Student: The target is a bacterial TFIIS-type domain-containing protein, with this sequence: MSELIKEIQNGRILKNNGSWMYCNKCDKTVGYLCYSTYQDFQFDFICKCGNKGSFRLKYQTENGLTKPNEELKTVKNRLCCPNDDSPLFTIVDKNIEKVKYKVTCKKCSTTYEN

The starting minibinder is: NRIRRLVDEGKRKVDNGESARKILNEFEDYAEEVDRKLMYYVYPAIHAYFNGDKRAFFMYLDKLLKAAQ

Co-folded model of the target and the binder:
């Protein structure tokens, strides 16, 4: 059984077929997590309300390929795997600055980070 | 009705095995322009599309249309 590690600072998640991420200070929606589980998902944000927060979700599994310094493809608000175009997560609020992310694509197992 | 035409076109594209990717972008644009609460249906629909889950895609498009009325 994979072990889930879930650490959230100054935000919250509401599960709904994926998960919705919120800023814990102003309650604005930050974005949408496209999968219910992630091998590795790390996201740091700054909200214009002044809040700084982070989301950390991880199922511990065997390693896939790692490509540091390779970023996700942006299509509208969607952050997509450049190999297969599947959306991994979105940032839905213009007032949210994405500071840092690291995320593993579920389809190709490649890890992307800015 | 713009949103009804987009929903019908999205369903038609999937039923015919055609790419609906441009329609997905228009759903996002519609929600951004008209009512950001519609994002609650747009992004799950897009997720279902890329997963190949036609039943869920149609379900979220139906919810999107109903919420936009």
């Amino acid at each position: 059984m994979s072990e889930l590690i879930k650490e959230i600072q100054n935000g919250r998640i509401l599960k709904n077929n994926g998960s919705w991420m919120y800023c814990n200070k102003c309650d604005k929606t930050v974005g949408y997590l496209c999968y219910s589980t992630y091998q590795d998902f790390q996201f740091d944000f700054i909200c214009k309300c002044g809040n700084k927060g982070s989301f950390r979700l991880k199922y511990q599994t065997e390693n896939g390929l790692t490509k540091p310094n390779e970023e996700l493809k942006t299509v509208k608000n969607r952050l997509c795997c450049p190999n297969d175009d599947s959306p991994l997560f979105t940032i839905v609020d213009k007032n949210i600055e994405k500071v840092k992310y690291k995320v593993t694509c579920k389809k190709c197992s490649t890890t992307y980070e800015n | 009705n713009r949103i009804r035409r987009l929903v019908d076109e999205g369903k038609r594209k999937v039923d015919n095995g055609e790419s609906a990717r441009k329609i997905l972008n228009e759903f996002e644009d519609y929600a951004e322009e008209v009512d950001r609460k519609l994002m609650y249906y747009v992004y799950p629909a897009i997720h279902a599309y890329f997963n190949g889950d036609k039943r869920a895609f149609f379900m979220y498009l139906d919810k999107l249309l109903k919420a936009a009325q």

Tutor: All structures and binding effects here are a model's predictions, presumably reasonable but not measured.

Student: Do D to F at position 29, R to K at position 36 and H to R at position 47 together improve or spoil binding?

Tutor: They are predicted to spoil it badly, so the starting design remains the template. Binder D29 in helix 2 forms a salt bridge with target K76, which phenylalanine cannot make. In helix 3, H47 rests on target C34 and hydrogen bonds to its backbone, while R36 only grazes target V92. The mutant has no reliable placement, and no single substitution can be blamed.

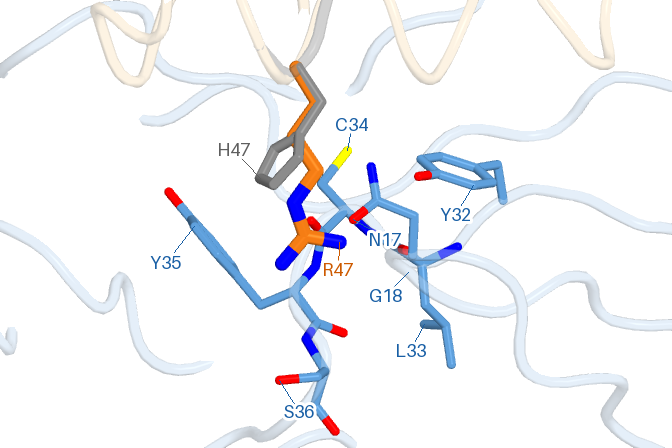
H to R at position 47, overlaid on the template's pose near target Y32, C34 and Y35, with the old side chain gray, the new one orange and target residues blue. These views use one predicted model apiece and draw its polar contacts as dashes; the text follows the consensus of the predictions, so the two can differ.

Student: Imagine the template with only I to R at position 46. How does its affinity compare?

Tutor: Predicted affinity is far lower, with no dependable pose. Binder I46 in helix 3 lies against target R78 and P87. Arginine probably suits this spot poorly because it replaces a compact hydrophobic group with a positive charge beside another arginine.

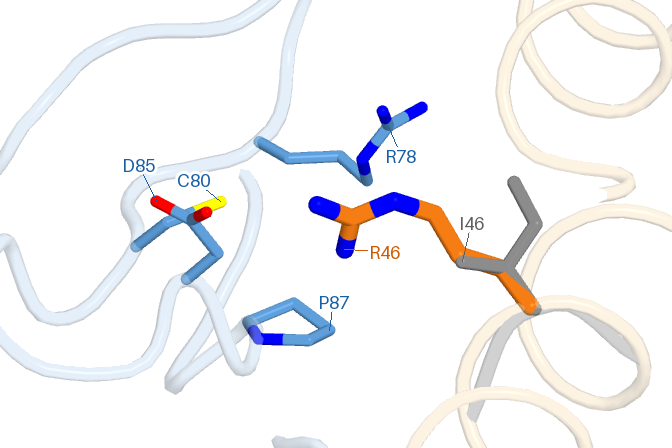
I to R at position 46, overlaid on the template's pose near target R78, D85 and P87.

Student: Give me a call on M to Y at position 39: keep, cut or indifferent?

Tutor: Keep; predicted binding improves greatly, and this becomes the template. Binder M39 in helix 3 only brushes target W20 and N77. Tyrosine hydrogen bonds to N77, so the gain plausibly comes from turning a marginal contact into a specific polar one.

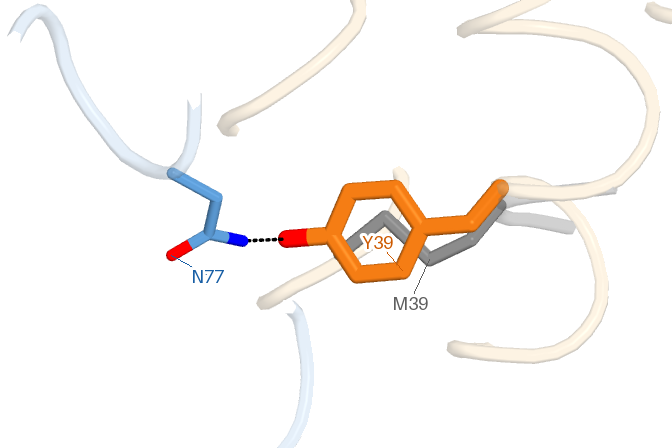
M to Y at position 39, with target N77.

Student: With F to I at position 27 and K to N at position 37, does the binder hold on more firmly?

Tutor: No, much less firmly in the prediction, and both are dropped. Neither binder F27 in helix 2 nor K37 in helix 3 has a lasting target contact, yet the mutant finds no convincing pose. The contacts don't explain this.

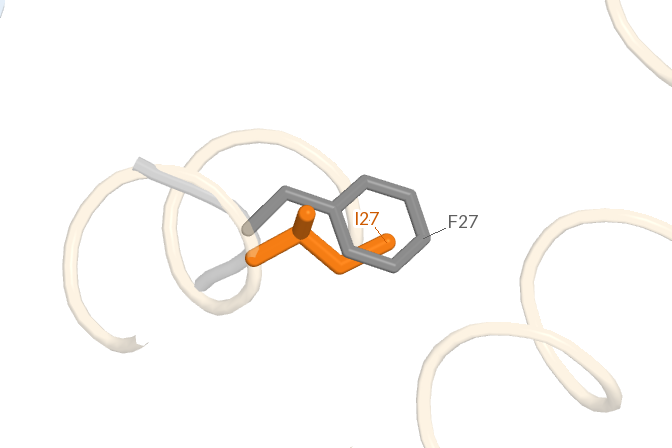
F to I at position 27, overlaid on the template's pose, with no target residue close enough to draw.

Student: Do N to D at position 25 and Y to F at position 43 help or hurt?

Tutor: They hurt predicted binding, so the template stays. In helix 2, binder position 25 trades its hydrogen bond to target R78 for a salt bridge and rests on target K76. In helix 3, F43 retains tyrosine's packing on target W20, Y32, T90 and V92, but loses R78 and now touches N77 without a hydrogen bond. Binder E28 gains one to N77. The missing hydroxyl may outweigh these additions, though the substitutions aren't separated.

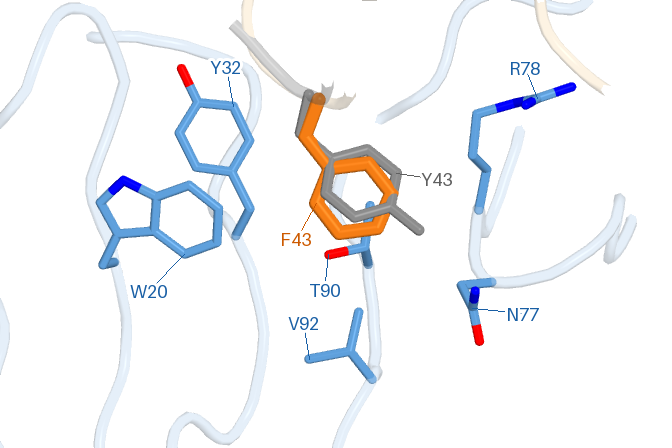
Y to F at position 43, among target W20, Y32, N77, R78, T90 and V92.

Student: Suppose we have R to K at position 21 and F to L at position 50. Where does affinity land?

Tutor: Far below the template's, by prediction, with no trustworthy pose. Binder R21 in helix 2 pairs with target D85 and hydrogen bonds to the backbone of D84. Binder F50 in helix 3 covers the target loop of D85, S86 and P87. Lysine preserves the charge, while leucine gives up the broad ring, but either could be responsible.

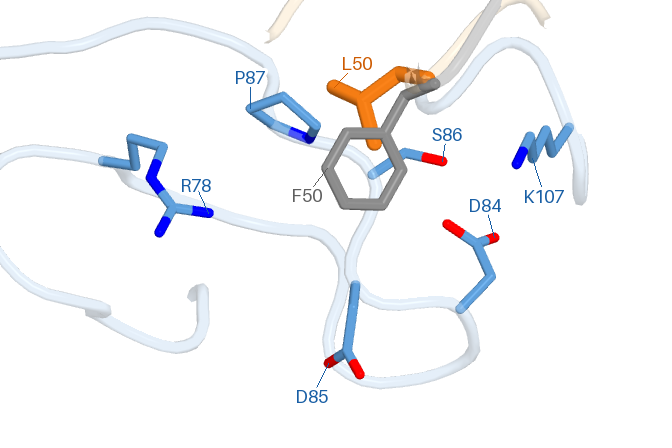
F to L at position 50, overlaid on the template's pose near target D85, S86, P87 and K107.

Student: Keep or cut R to K at position 21, K to E at position 22 and K to N at position 37?

Tutor: Keep; computed binding improves, making this the template. Binder K21 retains the salt bridge to target D85, though not the bond to D84, and positions 22 and 37 make no persistent contact before or after. Elsewhere, binder Y40 now meets target N16, and binder Y41 and P44 meet target N17. That packing may explain the gain, without crediting any one substitution. Since K21 is tolerated here, leucine looks the likelier culprit in the previous mutant.

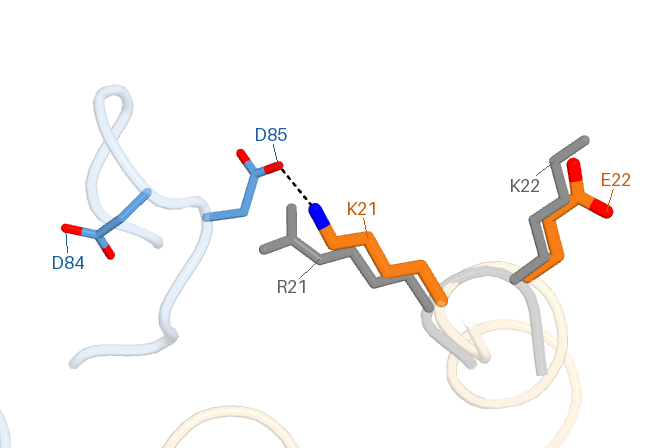
R to K at position 21 and K to E at position 22, with target D84 and D85.

Student: Would E to K at position 32 give a firmer grip?

Tutor: No, the modelled grip is far weaker, and the pose becomes uncertain. Binder E32 in helix 2 forms a salt bridge with target K94. Reversing the charge presumably turns that attraction into repulsion.

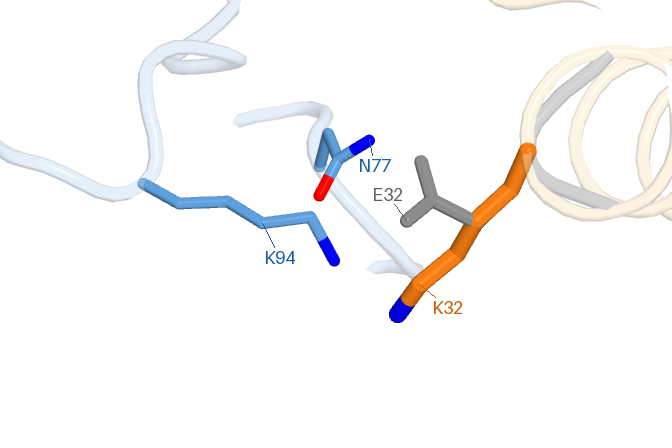
E to K at position 32, overlaid on the template's pose near target N77 and K94.

Student: Is binding improved or spoiled by F to I at position 27 with N to R at position 51?

Tutor: It is predicted to improve, and both join the template. Neither binder position 27 nor position 51 in helix 3 touches the target consistently, before or after, so contacts offer no explanation. I27 and N37 fared badly as a pair earlier, yet the template now carries both: their effect seems to depend on the surrounding sequence.

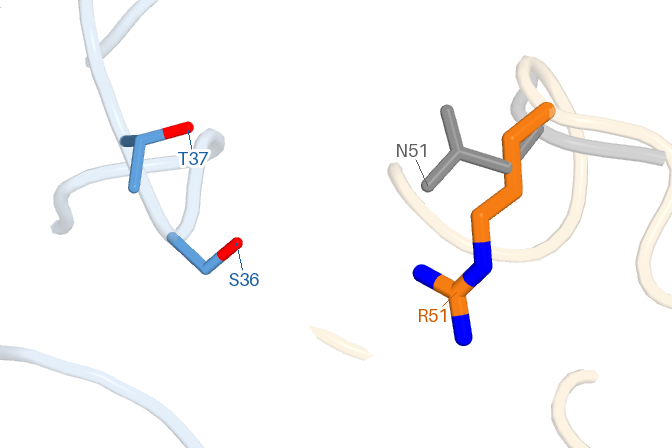
N to R at position 51, near target S36 and T37.

Student: Picture E to R at position 32, F to Y at position 50 and K to M at position 63. How does affinity compare?

Tutor: Expected affinity is far lower, without a credible pose. Binder R32 again puts a positive charge where glutamate pairs with target K94. Y50 adds a hydroxyl to the ring on the target's D85 to P87 loop, and binder K63 in helix 4 only skims target N17. The charge reversal is a reasonable suspect, given the result with lysine, but it isn't isolated.

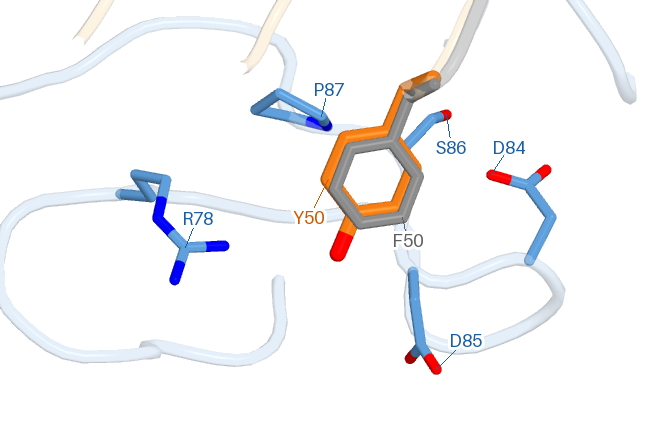
F to Y at position 50, overlaid on the template's pose near target R78, D85, S86 and P87.

Student: What is your call on F to A at position 50?

Tutor: Cut; predicted binding worsens sharply, and no clear pose remains. Alanine can still offer the backbone through which binder F50 hydrogen bonds to target K107, but its methyl group can hardly cover target D85, S86 and P87. This lone substitution suggests that the ring's packing matters.

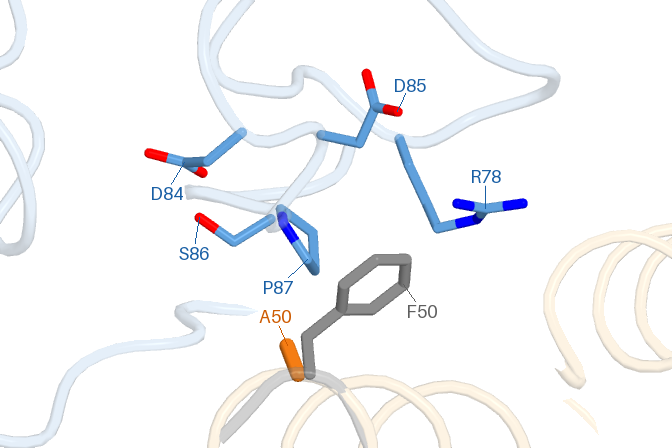
F to A at position 50, overlaid on the template's pose near target D85, S86 and P87.

Student: Does the binder hold more tightly with Y to H at position 43?

Tutor: No, it is predicted to hold far more loosely, with no settled placement. Binder Y43 nestles among target W20, Y32, R78, T90 and V92 and hydrogen bonds to N77. Histidine is smaller and more polar, so it probably neither fills that site nor reaches N77 as the hydroxyl does.

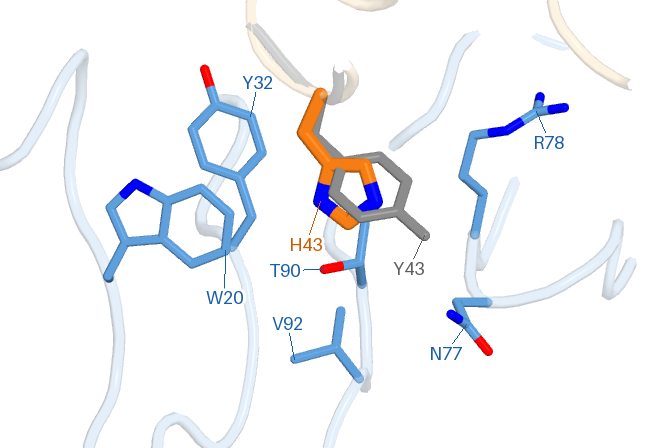
Y to H at position 43, overlaid on the template's pose among target W20, Y32, N77, R78, T90 and V92.

Student: Do N to Q at position 25 and Y to W at position 40 tend to improve or spoil binding?

Tutor: They spoil it severely in the model, which cannot place the mutant reliably. Binder N25 touches target K76 and hydrogen bonds to R78, while binder Y40 in helix 3 leans on target W20 and hydrogen bonds to T29. Both replacements are larger, and tryptophan lacks the hydroxyl, so either might disturb a close fit.

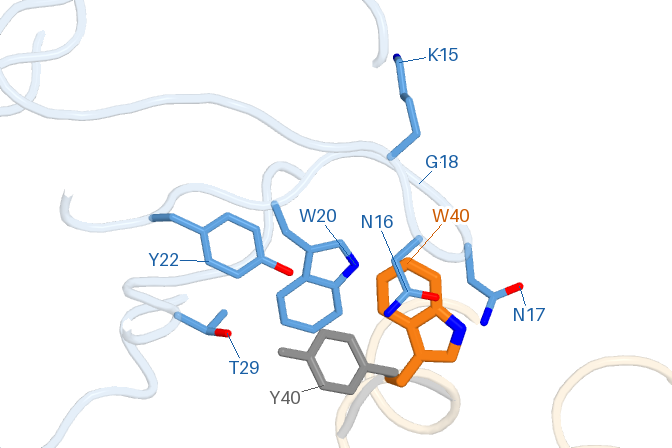
Y to W at position 40, overlaid on the template's pose near target N16, W20, Y22 and T29.

Student: Consider N to D at position 25, F to Y at position 50 and L to E at position 65. Is affinity higher or lower?

Tutor: Predicted affinity is lower, so none is kept. Binder D25 again forms a salt bridge with target R78. Y50 still covers the target loop but loses the backbone bond to K107, and position 65 in helix 4 stays out of regular contact. Binder Y41 leaves target N17 and binder H47 loses its bond to target C34, while binder P44 gains packing on target W20 and binder Y60 a bond to N17. The lost bonds may outweigh the gains, but the responsible substitution is unclear.

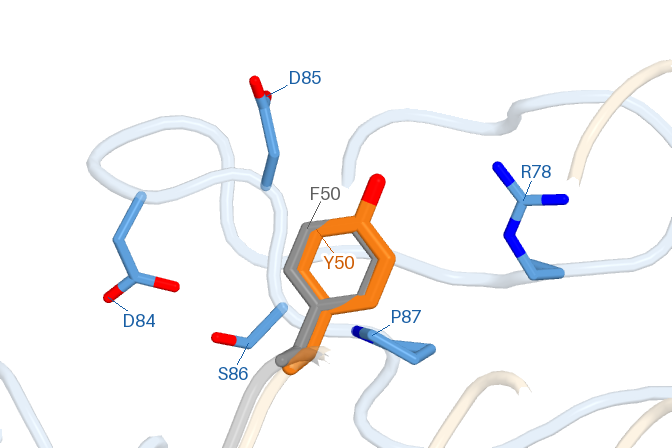
F to Y at position 50, with target R78, D85, S86 and P87.

Student: Keep, cut or indifferent on R to A at position 36 with Y to N at position 40?

Tutor: Cut; computed binding falls steeply. In this template, binder R36 hydrogen bonds to the backbone of target V92, despite sitting near the like-charged target K94. Alanine removes both the bond and that possible repulsion. Binder N40 scarcely reaches target W20 and loses the bond to T29. Both side chains seem too short to maintain the contacts, though their shares are unknown.

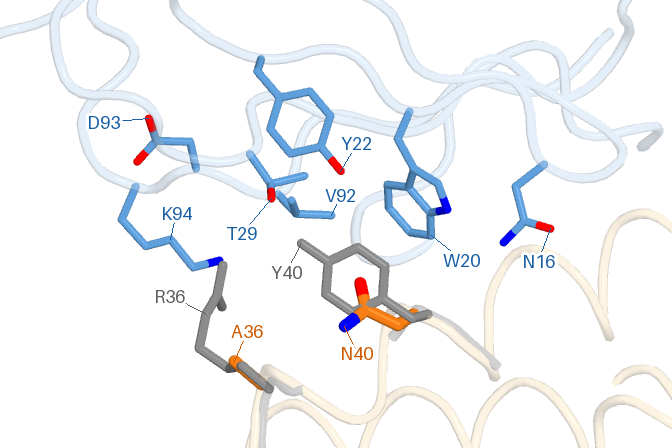
Y to N at position 40 and R to A at position 36, with target W20, T29, V92 and K94.

Student: Would H to E at position 47, F to I at position 50 and Y to R at position 60 make the hold firmer?

Tutor: No, the predicted hold is far weaker, and the binder sits differently. Binder E47 leaves target C34 for a salt bridge with R78, and binder I50 moves from the target loop to W20 and V92. In helix 4, R60 loses tyrosine's contact with target N17. The new contacts apparently don't compensate for the original arrangement.

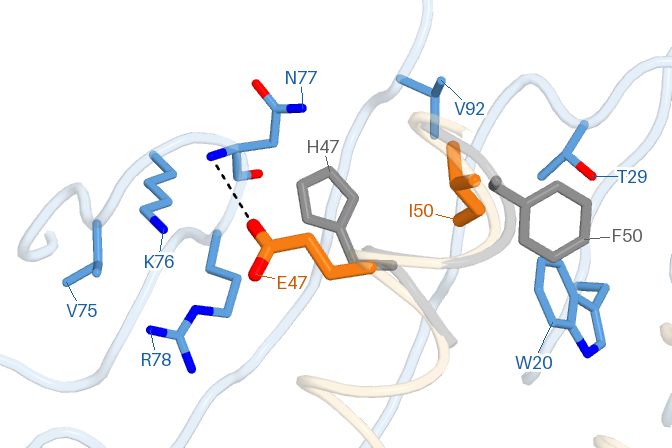
F to I at position 50 and H to E at position 47, with the old binder overlaid on the new pose near target W20, R78 and V92.

Student: Which design comes out best overall?

Tutor: The template carrying K21, E22, I27, N37, Y39 and R51, which has a confidently modelled interface and far better predicted binding than the start: NRIRRLVDEGKRKVDNGESAKEILNEIEDYAEEVDRNLYYYVYPAIHAYFRGDKRAFFMYLDKLLKAAQ

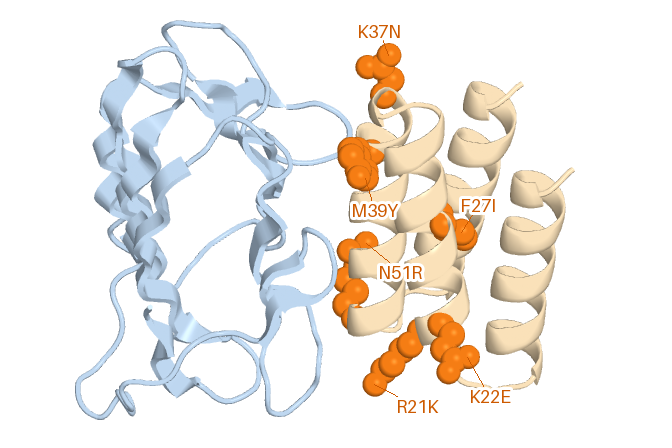
The final complex, with the target pale blue, the binder pale orange and side chains that differ from the start as orange spheres.

Student: What does this target want from a binder?

Tutor: The predictions favor aromatic and hydrophobic side chains along binder helix 3. Single substitutions support Y39 bonding to target N77, Y43 filling the site around target W20 and Y32, I46 against target R78, and F50 covering the target's D85 to P87 loop. Binder R36, Y40 and H47 add hydrogen bonds to target V92, T29 and C34, though they are only changed alongside other positions.

On helix 2, the predictions favor complementary charges, most clearly E32 facing target K94. Binder E28 and D29 pair with target R78 and K76, and a positive residue at binder position 21 pairs with target D85.

They disfavor a positive charge at binder position 32 or 46 and smaller side chains at 43 or 50. An extra salt bridge is no guarantee either, since both mutants with binder D25 fall behind their templates.